Fitting a helical minibinder to an immunity protein

A binder at this site must cover greasy side chains on neighbouring helices while accommodating the lysines, glutamates and polar loops around them. The target is an Immunity protein 30 domain-containing protein from Morganellaceae, and the binder has 80 residues. All structures and binding effects here are computed, not measured.

Target sequence: MNLIEDLEKSSSMDSPESIRIFSNTLQKMAESKDKKYLPIILNYLDDESEYTDMMKEIMGMAESFEAIDYVSTIIGFNEVLQKKALDWLDIIHYRITNSEKHIDIYKNILTNSPNKEEVKEYLYRFLDNNPEKQKAISFILSC

Starting binder: NEEEEEELEELEEELEAAVEEAKSLKKEIKNGKDTEEARKEFYEAIEELIDIAYEVEDVAGNPSYAAEYFAIFAELLEDL

Backbone model:
């Protein structure tokens, strides 16, 4: 058994059975609480996918992990997601910035992140498109 | 400290070996050796790579250290 392989084999979502297997495998990964599955799960976010309900399920499953693990992974996976799932990355950040807990965690992790400058550039663009998030983003970017 | 430095060096060597193993297995699969056994080995190597990256993060005391390797594993999973 290898959950990563099971997820990949069903990722085409070209049949009701593959969709069911993909969803069940996501559930197993989330129920494990093993943070190694977070980057695996997020890797399947895709702006070009027509399977919007599954994209929402991926996001929800990632959010079910511990907040520190989730936010750390979003920060670390920022460059990958910008390239293939920027719209979903924007939604993720909108939801993160609705939570003072996640905002605090984001700031603390970002401070020492090796990709800090790349993430800051993303956050400025996110803010340009979501000016109502000024308070949250300013707090994250404060030193 | 000297003990943490030695542990980190050993883990980084393991990480480099895991990356090379995953690359080698992917290459074999794409060159026509696409068997259930080969795919199982590849995905096990991906799991090991991620596990070691998080161990490096734990020893280094930097919660985002594993992030440097996420792009590598994402690339490895692509087009298999």
């Amino acid at each position: 058994m290898n959950l990563i392989e099971d997820l990949e084999k069903s990722s085409s979502m070209d049949s009701p059975e593959s969709i069911r297997i993909f969803s069940n495998t996501l559930q197993k990964m989330a129920e494990s609480k093993d943070k190694k599955y977070l980057p695996i799960i997020l890797n399947y976010l895709d702006d070009e996918s027509e399977y919007t309900d599954m994209m929402k399920e991926i996001m929800g499953m990632a959010e079910s992990f511990e907040a520190i693990d989730y936010v750390s992974t979003i920060i670390g996976f920022n460059e990958v997601l910008q390239k293939k799932a920027l719209d979903w990355l924007d939604i993720i950040h909108y939801r993160i910035t609705n939570s003072e807990k996640h905002i605090d965690i984001y700031k603390n992790i970002l401070t020492n992140s090796p990709n800090k400058e790349e993430v800051k550039e993303y956050l400025y663009r996110f803010l340009d498109n979501n000016p109502e998030k000024q308070k949250a983003i300013s707090f994250i970017l404060s030193c | 400290n000297e003990e943490e430095e030695e542990e980190l060096e050993e883990l980084e060597e393991e990480l480099e070996a895991a990356v090379e193993e995953a690359k080698s297995l992917k290459k074999e699969i794409k060159n026509g050796k696409d068997t259930e056994e080969a795919r199982k080995e590849f995905y096990e190597a991906i799991e090991e790579l991620i596990d070691i990256a998080y161990e490096v993060e734990d020893v280094a005391g930097n919660p985002s250290y594993a992030a440097e390797y996420f792009a590598i594993f994402a690339e490895l999973l692509e087009d298999l």

Each trial alters the current lead, initially the starting binder, and is compared with it.

How do Y43T and F70A affect the bound state?

Result: It is predicted to be destabilised, and the changes are dropped. Binder Tyr43 rests on target Ile4, Glu5 and Glu8, and binder Phe70 on target Pro39, Thr73, Gly76 and Phe77. With both rings gone, no reliable placement emerges, perhaps because too much packing is lost.

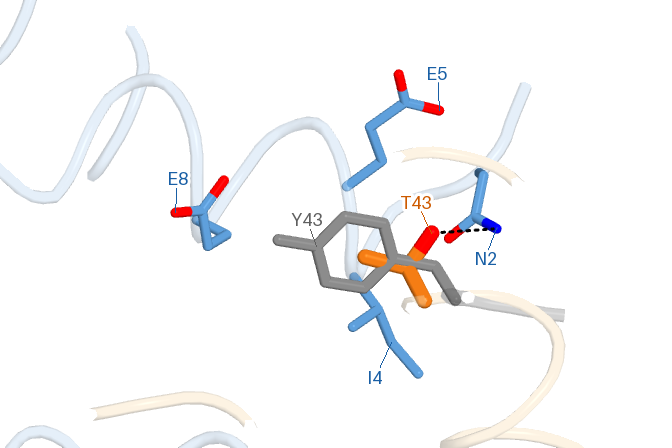
Y43T near target Asn2, Ile4, Glu5 and Glu8, with the old side chain gray, the new one orange and target residues blue. These views use one predicted model apiece and draw its polar contacts as dashes; a bond that most other predictions lack is treated as absent in the text.

What would you expect A67F to do to binding strength?

Result: Probably little, so the lead stays. Alanine touches target Gly76, and the ring also reaches Ser72 and Ile75, without predicted benefit.

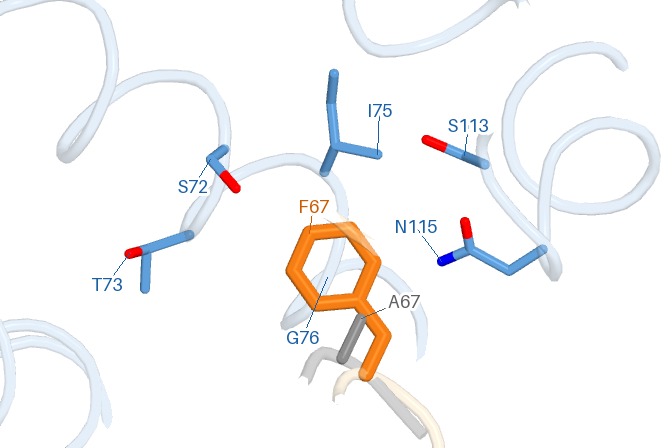
A67F near target Ser72, Ile75 and Gly76.

With Y43F, E47D and F70L, is binding tightened or loosened?

Result: Tightened, by prediction, and all three are kept. Binder Phe43 preserves the tyrosine's packing and adds a backbone hydrogen bond to target Asn2. The shorter Asp47 trades glutamate's bond to Asn2 for a salt bridge with target Lys36. Binder Leu70 retains target Pro39 and Phe77 but leaves Thr73 and Gly76. This trial cannot apportion the credit.

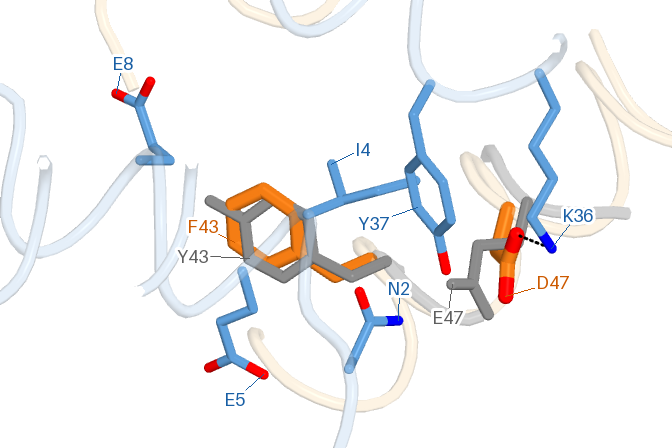
Y43F and E47D near target Asn2, Ile4, Glu5, Glu8 and Lys36.

Is L70F a favourable change for binding?

Result: It is predicted to be neutral, and leucine stays. The ring regains target Thr73 and Gly76, so covering Pro39 and Phe77, which both side chains do, may be what matters.

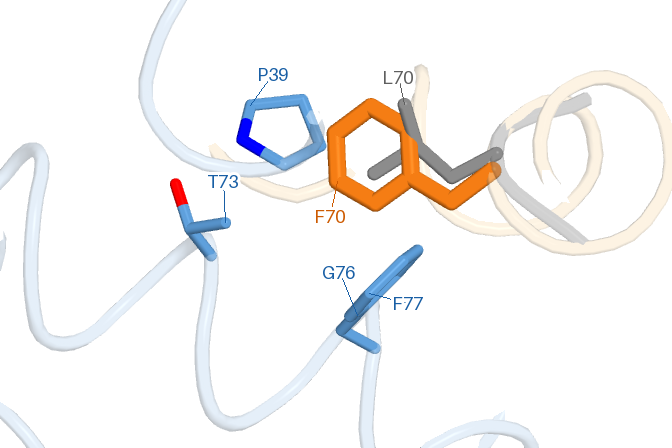
L70F near target Pro39, Thr73, Gly76 and Phe77.

What is the impact of F43Y and S64M on the bound state?

Result: The modelled complex is destabilised, and neither is kept. Binder Tyr43 makes the same contacts as phenylalanine. Met64 spreads over target Ser72, Ile75, Gly76, Ile109, Ser113 and Pro114, but forfeits serine's hydrogen bond to Ser113. Binder Pro63 also leaves target Ile109, suggesting that the extra bulk displaces a neighbour.

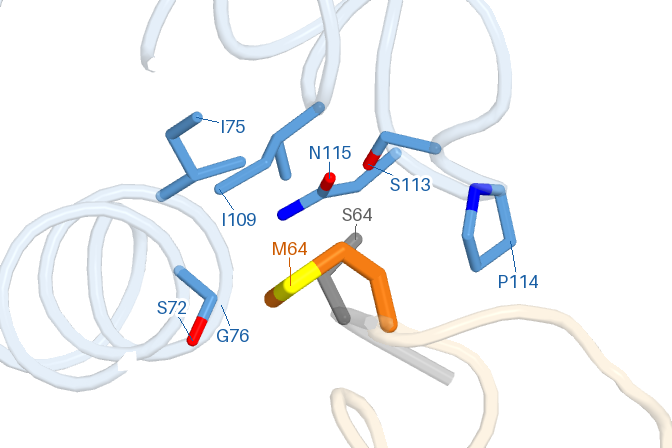
S64M near target Ser72, Ile75, Ile109, Ser113 and Pro114.

What should D58K and A74L do to the strength of binding?

Result: Probably weaken it, so both are discarded. Binder Asp58 only grazes target Lys35, and lysine there finds no lasting partner. Leu74 keeps target Phe77 but swaps Val80 for Asn43, while binder Phe73 loses Asn43 and Phe77. Crowding by leucine is plausible, though the charge reversal may contribute.

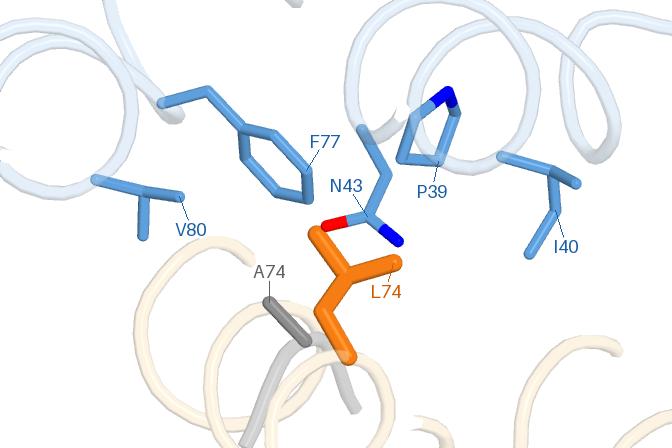
A74L near target Asn43, Phe77 and Val80.

Does I50L tighten or loosen binding?

Result: It tightens it in the prediction and joins the lead. Leucine keeps target Ile40 but lets go of Lys36. Binder Leu70 gains target Gly76, while binder Asp51 nears the like-charged target Asp34. These contacts do not clearly explain the gain; leucine's greater preference for helices may help.

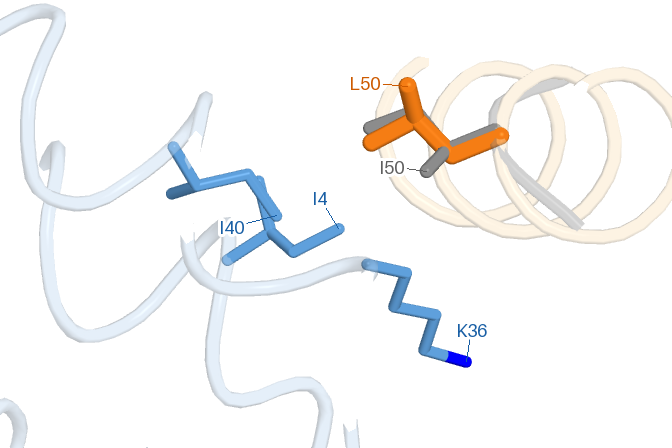
I50L near target Ile4, Lys36 and Ile40.

Are Y54F and P63L favourable for binding?

Result: Yes, they are predicted to be, and both carry forward. Binder Phe54 lies on target Lys35, Lys36 and Pro39, as tyrosine does, and position 63 moves from target Ile109 to Thr73. Binder Glu57 now hydrogen-bonds to target Ser72, and binder Asn62 to target Ser113 and the Ile109 backbone. This network may outweigh the bonds lost from binder Asn62 to target Asn112 and binder Ser64 to target Ser113.

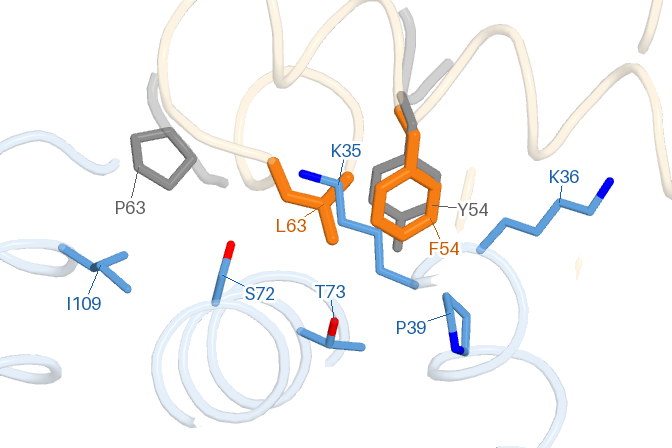
Y54F and P63L near target Lys35, Lys36, Pro39, Thr73 and Ile109.

How would you characterise the bound state with L8V and A67F?

Result: Greatly destabilised in the model, so the lead stands. Neither residue at binder position 8 stays in touch with the target. Where alanine merely brushes target Gly76, Phe67 presses on Ser72, Ile75, Gly76, Ser113 and Pro114, and the newly gained hydrogen bonds of binder Glu57 and Asn62 vanish.

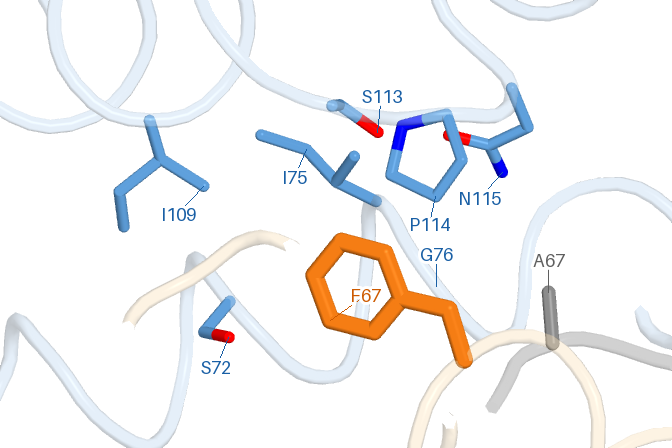
A67F near target Ser72, Ile75, Gly76, Ser113 and Pro114.

What would you expect from A67F alone on the current lead?

Result: Probably much weaker binding, and it is not kept. The ring meets target Ile75, Gly76, Pro114 and Asn115, and the same hydrogen bonds disappear. Bulk tolerated in the starting binder seems incompatible with the network formed since.

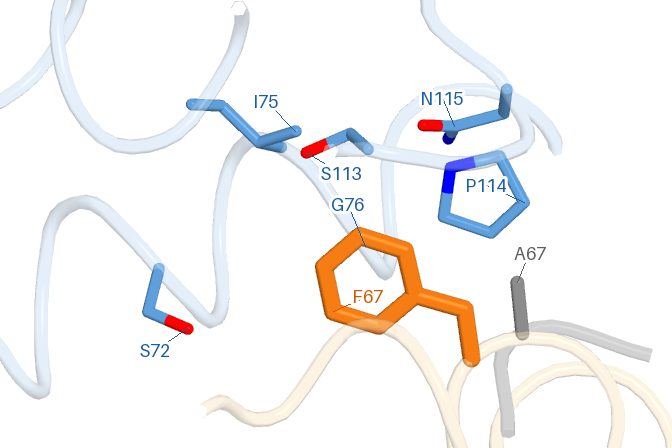
A67F near target Ile75, Gly76, Pro114 and Asn115.

With A71E and I72T, is binding tighter or looser?

Result: Far looser, by prediction, and both are dropped. Binder Ala71 skims target Val80; glutamate packs there but approaches target Glu79, inviting repulsion. Binder position 72 has no regular target contact either way, though polar threonine might unsettle the binder's fold.

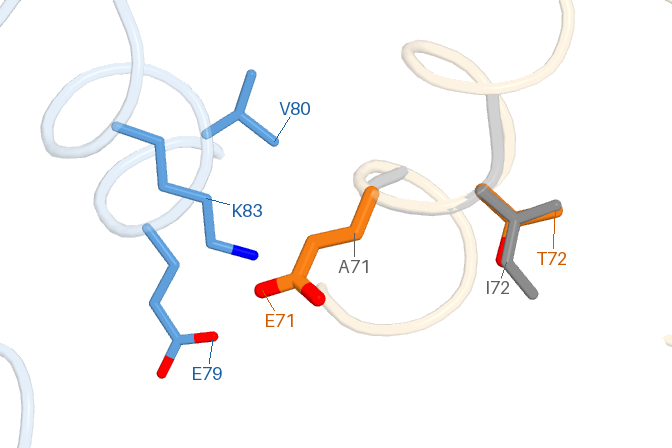
A71E and I72T near target Glu79, Val80 and Lys83.

Could you say whether S64V and A67F favour binding?

Result: No, they are predicted to be strongly unfavourable, and neither stays. Valine touches target Ser113 and Pro114 but cannot replace serine's hydrogen bond to Asn115. Binder Phe67 meets only target Gly76, yet the same bonds of binder Glu57 and Asn62 break again. A67F alone does comparable harm, leaving valine's share unclear.

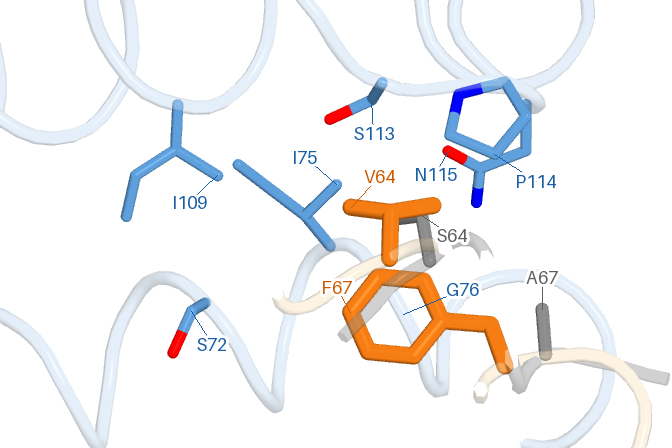
S64V and A67F near target Gly76, Ser113, Pro114 and Asn115.

How do R39K, L50I and E57Q bear on the bound state?

Result: They greatly destabilise the modelled complex and are discarded. Binder position 39 hardly reaches target Glu5 with either residue. Ile50 shifts from target Ile40 to Lys36 and Pro39. Uncharged Gln57 bonds to target Asp69, losing the Lys35 salt bridge and the Ser72 hydrogen bond. Both that loss and the reversal of I50L probably count.

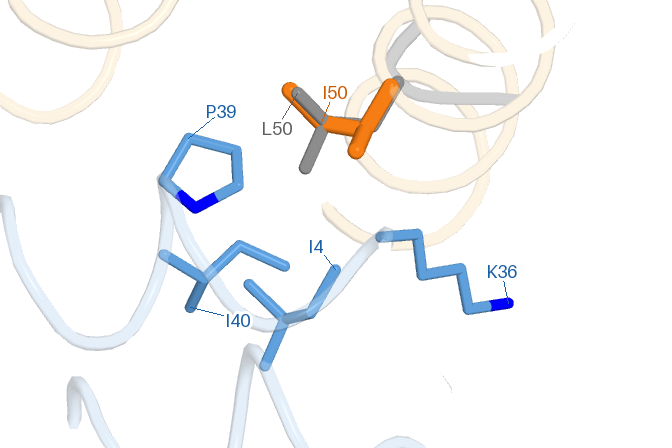
L50I near target Lys36, Pro39 and Ile40.

What are E20A and E44D likely to do to binding strength?

Result: Probably strengthen it, and both enter the lead. Binder position 20 stays clear of the target, while Asp44 hydrogen-bonds to target Asn2, which the longer glutamate scarcely meets. Binder Leu50 regains target Lys36 and binder Asn62 the target's Asn112 backbone, though binder Asp58 loses a salt bridge with target Lys35. Aspartate's bond is a plausible cause, but alanine could also steady its helix.

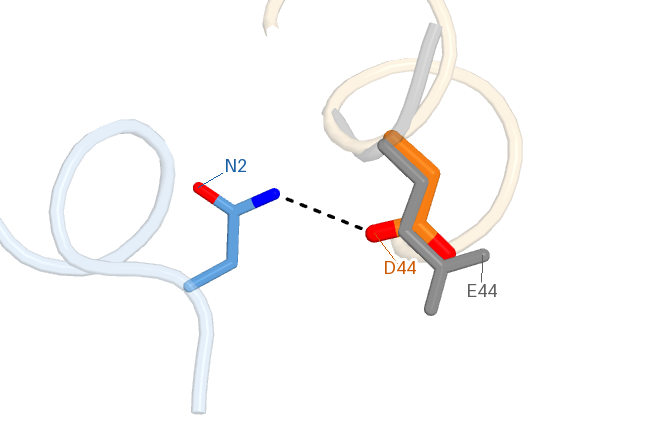
E44D near target Asn2.

With A38S, is binding tightened or loosened?

Result: Seemingly neither, in the model, so alanine stays. Neither side chain engages the target.

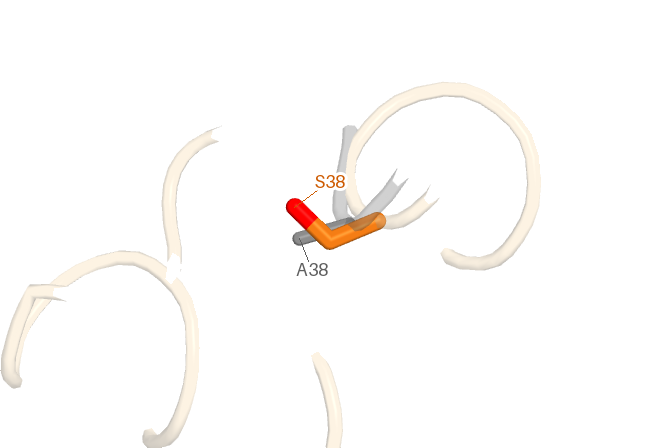
A38S, with no target residue close enough to draw.

Are L63P, S64V and L80V favourable changes?

Result: No, the prediction is unfavourable, and the lead is unchanged. Binder Pro63 leaves target Thr73 for Ser72, Ile109 and a backbone hydrogen bond to Lys35. Val64 packs more widely but loses target Asn115, and Val80 gives up a faint touch on target Glu8. Bonds from binder Glu57 to target Ser72 and binder Asn62 to target Ile109 also go, suggesting that the added packing is a poor exchange.

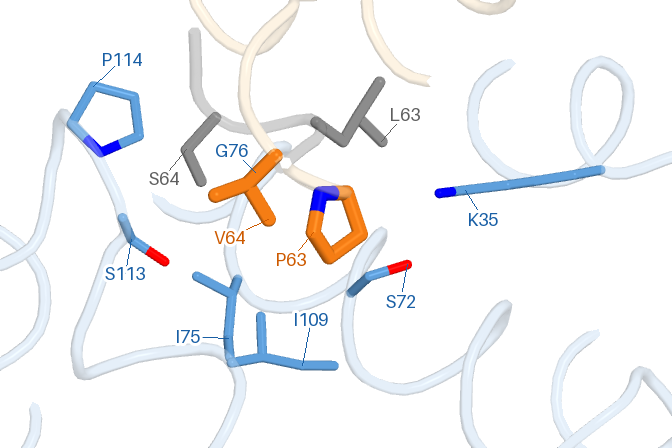
S64V and L63P near target Lys35, Ser72, Ile109 and Ser113.

What impact do I46V, S64V and Y65E have on the bound state?

Result: It is predicted to be greatly destabilised, and none is kept. Binder Val46 still meets target Ile4, Val64 again lacks the bond to target Asn115, and Glu65 largely abandons target Pro114, which tyrosine covers. Binder Asn62 also loses the target's Ile109 and Asn112 backbones, so a looser hold around this loop may be responsible.

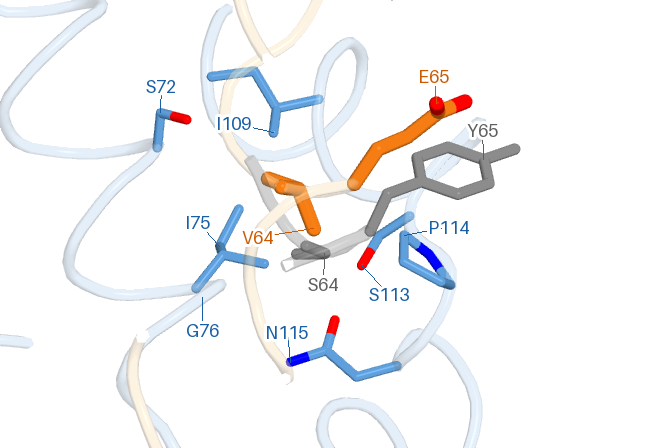
S64V and Y65E near target Ile109, Ser113, Pro114 and Asn115.

The best design carries E20A, Y43F, E44D, E47D, I50L, Y54F, P63L and F70L. It is predicted to bind far better than the start, with a confidently modelled interface.

Final binder: NEEEEEELEELEEELEAAVAEAKSLKKEIKNGKDTEEARKEFFDAIDELLDIAFEVEDVAGNLSYAAEYLAIFAELLEDL

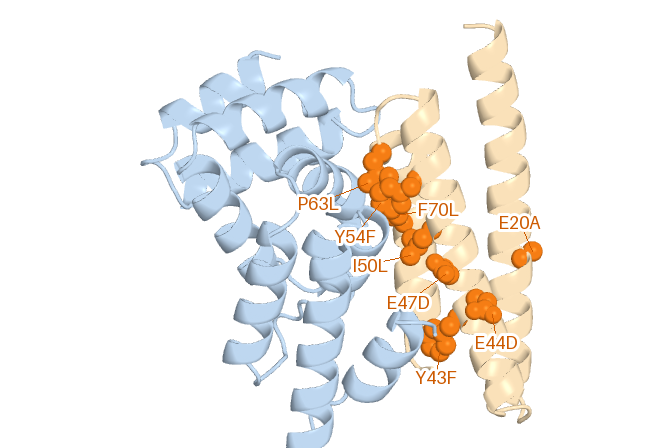
The final complex, with the target pale blue, the binder pale orange and changed side chains as orange spheres.

The predictions favour a hydrophobic centre: binder Leu50, Phe54, Leu70 (or phenylalanine) and Phe73 over target Pro39, Ile40 and Phe77, with binder Phe43 and Ile46 on target Ile4. Around it, they favour acids at binder positions 47, 51 and 57 for target Lys35 and Lys36, and Asp44 for target Asn2. Toward target Thr73 and the Ser113 loop, they favour Leu63 and Tyr65 for packing, with Asn62 and Ser64 for hydrogen bonds. Many of these preferences rest on grouped changes.

They disfavour a ring at binder position 67 once the polar network exists and, less certainly, hydrophobic replacements at 64, bulk at 74, an acid at 71 and shrinking both 43 and 70. Added packing that costs hydrogen bonds is repeatedly predicted to be a bad trade.